Nanobody edits against a putative Bacillaceae phosphoglycerate mutase

The site on this putative phosphoglycerate mutase from Bacillaceae posed a problem of mixed chemistry. Its helices and loops presented aromatic and aliphatic side chains alongside acidic, basic and amide groups, so a binder had to cover nonpolar surface without leaving charges or hydrogen-bonding groups unpartnered. All structures and binding effects described here were computed, not measured.

Target sequence: MLKLYVIRHAETEWNVQQRMQGWKDSPLTETGKKHATLLHDRLRTVPFTAVYCSPSDRTKETAQIVLGQRHVPIYFDERLREIHLGDWEGKTIAEIAQVDEQNHHHFYHSPDAYKPIIGETFLDVQRRAVAAIQHIAKNHLEGHILIVTHGMVIRTLLVYWKQQTLAQLWKNSRVYGTSVTIVSFEEGKWNIECESDISHLESELTHL

Starting nanobody: EVQLVESGGGLVQAGGSLRLSCVASGIGANLNLAAWYRQPPGNERDWVATIYGEKILYADSVKGRFTVSRDNAKNTLYLQMNSLEPEDTATYYCWDINNDIWGQGTLVTVSS

Predicted starting complex, target first:
């Protein structure tokens, strides 16, 4: 049986500022590093045999903290990058709403209609994300695989695993920084064992 | 963490009016970019209206009947619903888009 442990990178400075990142990057916050350390503690006993990581700095740093002193092969996979947001990158969500009203509306309220001039659709992200997990399932018959990626990637995978349409993208659980989604693959079938879980953050939830 | 609590739902006769409230609380709570959604019984959640800055957009099915307003001092978003029809029966949710937080909803039932 193959198990994928899919995590979103830890909180970044642009997450706190409500700025969209896409293919751009910002440093992890001190809170983000703390949360990644709590996730390290939670996953310490999981016998990871491989790591697949988005090549972004924020996912690399998250992976380093979560793995700690472990020596596990890390494969960087471009298909695990966040949605490319083009000209939105570096802008706040509120700024985007004022200058790109129609695409902003579609992004949140009609994801299946979101069609940027520069950047990716949600379908583009889903296709490459699904290709990445299928590649992992083909190359790993069993074991525990850590995947370090981004919010929209995880949302498009949840839509795929639940056999939903992209119109339902925003209706699944909130994908917090360091949240864990655990899926198993057995006899050609995906099963969600745990969705967007933040139980390692329980002592912190009273302060969030 | 930001939390949202909807209230003001209930039973109302067709042609009547109802005002829903969504109160946001917690550090960083504001409703500068927020939306109302509704989920009719047995159906998917549908978009109703969005407020961003001073601009408000409405779904065609509610234009002219529903009005969104915001009280920044109280961190509260309102949905004034007039000329209610049985088809407006649903659980109404607010969504703080900036914080990606949904409320738990308030049920509105419109009887004929």
């Amino acid at each position: 049986m193959l198990k994928l442990y899919v995590i979103r990178h830890a909180e970044t400075e642009w997450n706190v500022q409500q700025r969209m990142q896409g293919w751009k990057d910002s440093p992890l916050t001190e809170t983000g590093k703390k949360h990644a350390t709590l996730l390290h503690d939670r996953l310490r006993t999981v016998p990871f045999t491989a790591v697949y990581c988005s090549p972004s700095d924020r996912t690399k740093e998250t992976a380093q903290i979560v793995l700690g002193q472990r020596h596990v092969p890390i494969y960087f996979d471009e298909r695990l990058r966040e949605i490319h947001l083009g000209d939105w990158e570096g802008k706040t969500i509120a700024e985007i709403a004022q200058v790109d009203e129609q695409n902003h509306h579609h992004f949140y309220h009609s994801p299946d209609a979101y069609k940027p001039i520069i950047g990716e659709t949600f379908l583009d992200v889903q296709r490459r994300a699904v290709a990445a997990i299928q590649h992992i399932a083909k190359n790993h018959l069993e074991g525990h695989i850590l995947i370090v990626t981004h919010g929209m990637v995880i949302r498009t995978l949840l839509v795929y695993w639940k056999q939903q349409t992209l119109a339902q993208l925003w209706k699944n659980s909130r994908v917090y920084g360091t949240s864990v989604t655990i899926v198993s693959f057995e006899e050609g079938k995906w099963n969600i064992e745990c969705e967007s879980d933040i139980s390692h953050l329980e002592s912190e939830l009273t302060h969030l | 963490e930001v939390q949202l609590v909807e209230s003001g739902g209930g039973l109302v006769q067709a042609g009547g009016s109802l005002r829903l409230s969504c109160v946001a609380s917690g550090i960083g709570a504001n409703l500068n970019l927020a939306a109302w959604y509704r989920q009719p019984p047995g159906n998917e959640r549908d978009w109703v209206a969005t407020i961003y800055g001073e601009k408000i957009l409405y779904a065609d099915s509610v234009k002219g009947r529903f009005t969104v307003s915001r009280d920044n001092a109280k961190n509260t978003l309102y949905l004034q619903m007039n000329s209610l029809e049985p088809e407006d029966t649903a659980t109404y949710y607010c969504w703080d888009i900036n914080n990606d937080i949904w409320g738990q909803g308030t049920l509105v039932t419109v009887s004929s």

Residues were numbered sequentially along each chain, not by an antibody scheme. Each step edited the parent sequence, meaning the best nanobody so far, and was compared with it.

1. W95I replaced a CDR3 tryptophan that packed against target Y108, H109 and W170. Predicted affinity was far lower, and the edit was dropped. The variant could not be placed on the target with confidence. Isoleucine, although hydrophobic, probably lacked the broad, flat surface needed to span these aromatic residues.

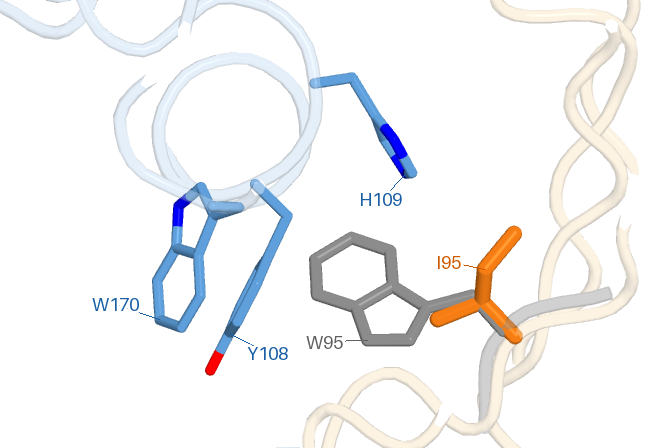
W95I overlaid on the parent's pose near target Y108, H109 and W170, with the old side chain gray, the new one orange and target residues blue. Here and below, any dashes link polar atoms that lie close in one sampled model; the discussion ignores those that don't recur across predictions.

2. N98P changed a CDR3 asparagine that rested against target Q18. The variant had a far higher predicted affinity and became the parent sequence. Proline kept the same contact, so the gain was not explained by a new partner. Its ring restricts the backbone and may have held the loop in a shape suited to the site.

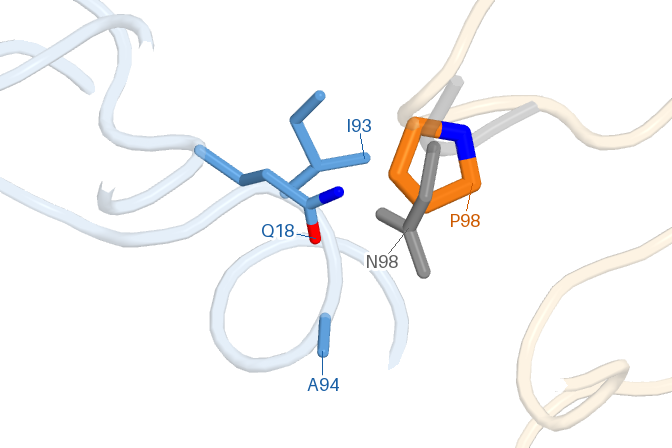
N98P with target Q18, I93 and A94.

3. L57I and I101L exchanged isomers at a CDR2 position touching target E101 and a CDR3 position touching target R174. Predicted affinity was essentially unchanged, and the parent sequence was kept. I57 only grazed target E101 and H105, L101 only grazed target R174 and Y176, and binder Y52 lost its packing on target A97. Close packing at these points appeared to matter little.

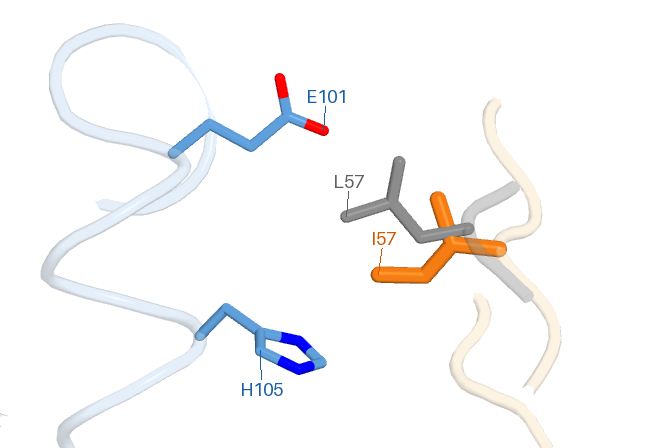
L57I with target E101 and H105.

4. L33P altered a CDR1 leucine lying against target I93 and H104, while D100E lengthened a CDR3 aspartate that formed a salt bridge with target R155 and packed on W170 and R174. Together they gave a far higher predicted affinity, and both were carried forward. P33 added target A94 to the leucine's contacts, and E100 kept the salt bridge and the W170 contact but not the packing on R174. Binder N30 gained a hydrogen bond to target Q18, and binder P98 reached target I93. The longer acid may have met R155 more comfortably, although this step alone could not apportion the credit.

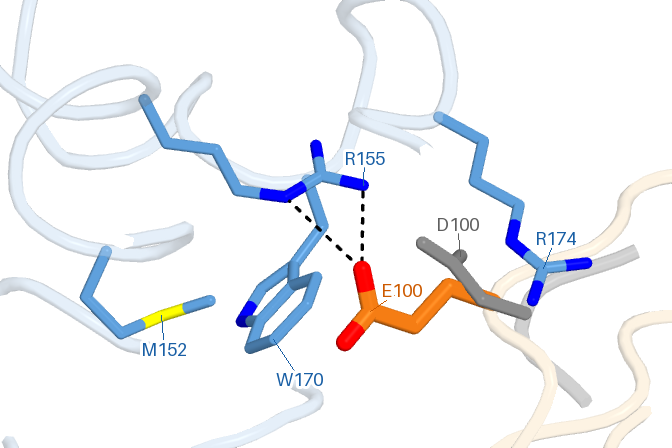
D100E with target M152, R155, W170 and R174.

5. Y52H was paired with I101F. The CDR2 tyrosine had packed on target A97, Q98 and E101 and hydrogen-bonded to E101, while the CDR3 isoleucine had touched target R174. With predicted affinity far lower, neither edit was retained. H52 contacted only target A97, F101 skimmed target R174 and Y176, and binder N30 lost its bond to target Q18. Histidine was plausibly too short to stand in for tyrosine, but the phenylalanine could also have contributed.

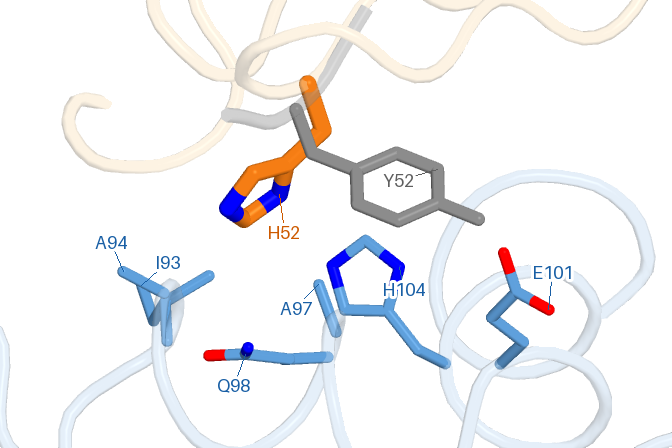
Y52H with target I93, A94, A97, Q98, E101 and H104.

6. G53Y placed a large ring at a CDR2 glycine that had only brushed target Q98. Predicted affinity was lower, so the parent sequence stood. Y53 packed on target A94 and Q98, and binder T50 and Y52 gained packing on target H109 and H104, respectively. However, binder P33 lost target I93 and H104, and the bond from binder N30 to target Q18 disappeared. The added bulk may have shifted the nanobody at the expense of CDR1.

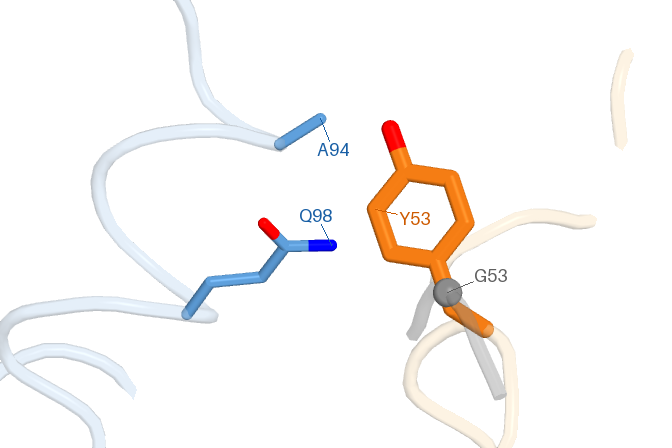
G53Y with target A94 and Q98.

7. N30A removed the CDR1 amide that hydrogen-bonded to target Q18, and G53Y again replaced the glycine near target Q98. This combination also had a lower predicted affinity and was discarded. A30 made no stable contact, and Y53 packed on target A94. Since G53Y was unfavorable by itself, the loss could not be assigned to N30A. In both variants, tyrosine may have crowded or strained a turn that suited glycine.

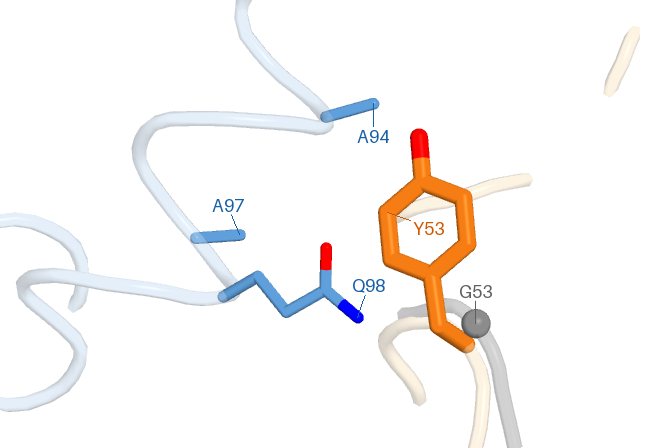
G53Y with target A94, A97 and Q98.

8. Y52L made an aliphatic residue of the CDR2 tyrosine that lay along target A97, Q98 and E101. The result was a lower predicted affinity, and tyrosine stayed. Leucine still packed on A97 and E101 but neither reached Q98 nor hydrogen-bonded to E101, and binder N30 again lost its bond to target Q18. Together with step 5, this suggested that the position benefited from tyrosine's length and hydroxyl group.

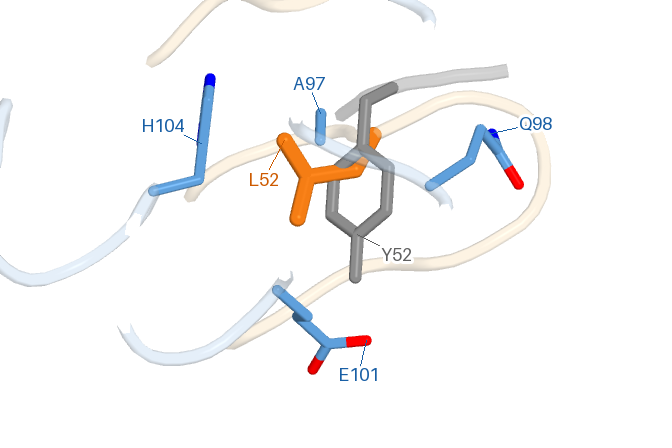
Y52L with target A97, Q98, E101 and H104.

9. P33L restored the original CDR1 leucine in place of the proline touching target I93, A94 and H104. Predicted affinity remained about the same, and the parent sequence kept its proline. Leucine packed on I93 and H104, while the A94 contact and the bond from binder N30 to target Q18 were lost at no evident cost. Because this variant retained E100, it pointed to D100E as the main source of the gain in step 4.

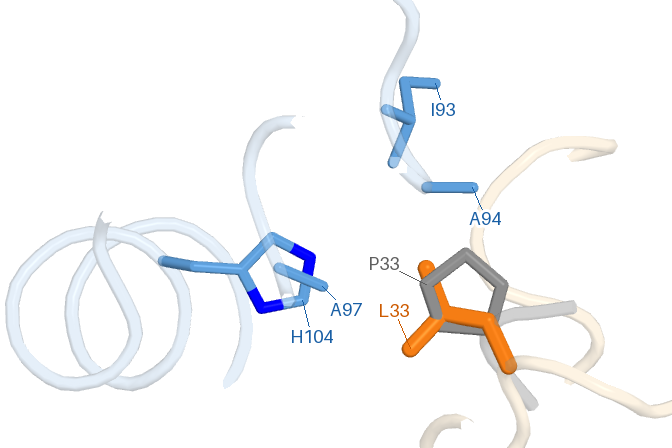
P33L with target I93, A94, A97 and H104.

10. L57M changed the CDR2 leucine against target E101, and N99T changed a CDR3 asparagine with a backbone hydrogen bond to target R174. Predicted affinity was higher, and the pair entered the parent sequence. M57 packed on target H105 instead of E101, and T99 preserved the backbone bond. Binder Y52 gained a backbone hydrogen bond with target Q98, while binder N30 lost its bond to target Q18. Flexible methionine may have fitted the histidine ring well, or branched threonine may have steadied CDR3, but neither edit was tested alone.

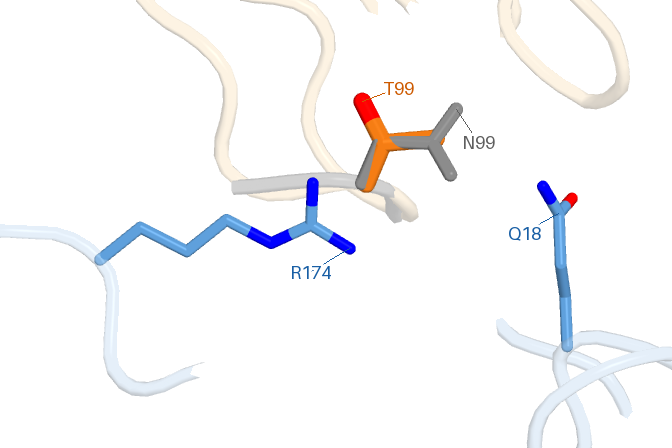
N99T with target Q18 and R174.

11. E100S shortened and neutralized the CDR3 glutamate that paired with target R155 and packed on W170. A far lower predicted affinity followed, and glutamate was retained. Serine made only glancing contact with target R155, W170 and R174. The comparison of serine, aspartate and glutamate suggested that both negative charge and reach mattered here.

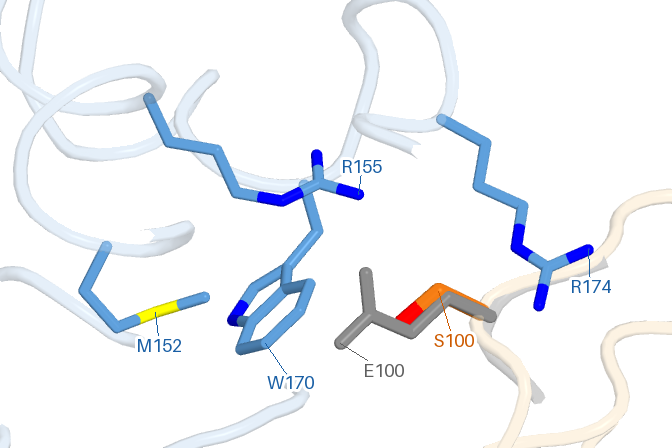
E100S with target M152, R155, W170 and R174.

12. W95A and P98A trimmed the CDR3 residues that covered target Y108, H109 and W170 and target Q18 and I93, respectively. The double variant was far lower in predicted affinity and was set aside. No reliable binding arrangement emerged. In light of step 1, removing the tryptophan could have been sufficient, leaving the effect of P98A unresolved.

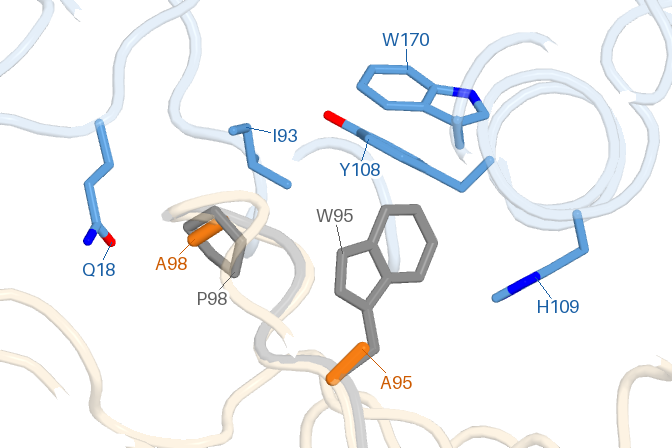
P98A and W95A overlaid on the parent's pose near target Q18, I93, Y108, H109 and W170.

13. W95F put a smaller aromatic ring against target Y108, H109 and W170, and I97L altered a nearby CDR3 residue that also packed on Y108. Predicted affinity was far lower, leaving the parent sequence in place. L97 still packed on Y108, but F95 scarcely reached Y108 and W170. Binder P33 lost target I93 and H104, and framework R45 lost target K171. The smaller ring was the likelier cause, implying that aromaticity alone was insufficient, although an effect of I97L was not excluded.

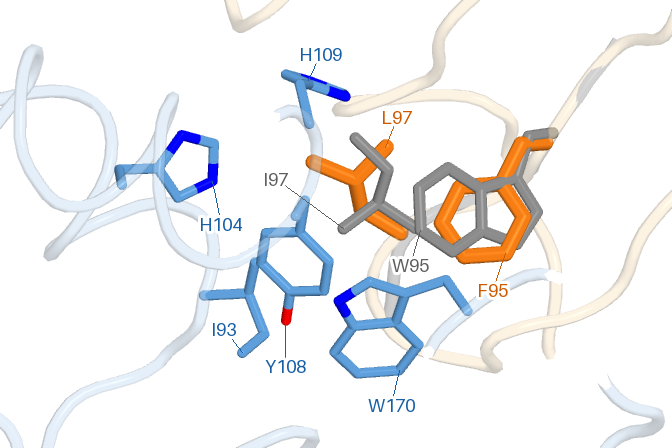
I97L and W95F with target I93, H104, Y108, H109 and W170.

14. G28S modified a CDR1 glycine whose backbone hydrogen-bonded to target Q18, and W95V replaced the tryptophan on target Y108, H109 and W170. The pair was rejected with a far lower predicted affinity. The modelled placement was too uncertain to assign contacts. Valine presumably left the aromatic patch uncovered, as other small residues had, so little could be concluded about G28S.

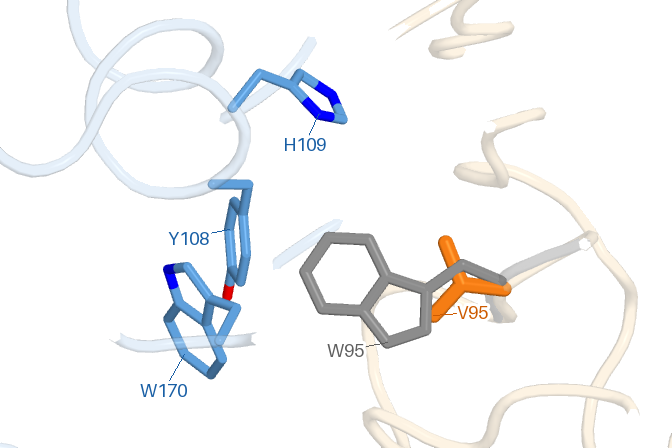
W95V overlaid on the parent's pose near target Y108, H109 and W170.

15. P98G removed the CDR3 ring that packed on target Q18 and I93. Predicted affinity was lower, and proline remained. Glycine made only faint contact with those residues. Binder T50 gained packing on target H109, but binder R45 lost target K171 and binder Y52 lost its backbone bond with target Q98. Proline's advantage over both asparagine and glycine was consistent with a benefit from loop rigidity.

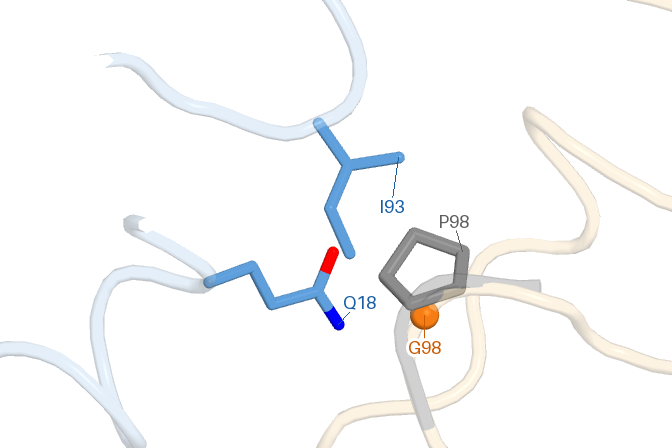
P98G with target Q18 and I93.

The best design was that of step 10, carrying L33P, L57M, N98P, N99T and D100E. Its interface was modelled with confidence, and its predicted affinity was far higher than that of the starting nanobody.

Final nanobody: EVQLVESGGGLVQAGGSLRLSCVASGIGANLNPAAWYRQPPGNERDWVATIYGEKIMYADSVKGRFTVSRDNAKNTLYLQMNSLEPEDTATYYCWDIPTEIWGQGTLVTVSS

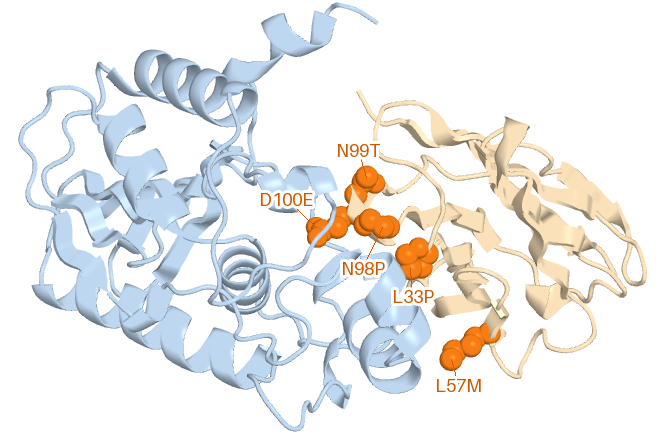
The final complex, with the target pale blue, the binder pale orange and side chains that differ from the start shown as orange spheres.

The predictions favored an interface built around CDR3, with tryptophan at binder position 95 spanning target Y108, H109 and W170, rigid proline at 98 beside target Q18 and I93, and glutamate at 100 pairing with target R155. In CDR2, they favored tyrosine at 52 for packing and hydrogen bonding to target E101, glycine over tyrosine at 53, and methionine at 57 in combination with threonine at CDR3 position 99. Binder position 33 accepted proline or leucine. Binder Y37, W47 and T50 around target H109, and the salt bridge from binder K55 to target E101, persisted but were never tested by an edit. The changes to avoid, on these predictions, were a smaller side chain at 95 or 52, loss of the acid at 100, a flexible glycine at 98 and added bulk at 53.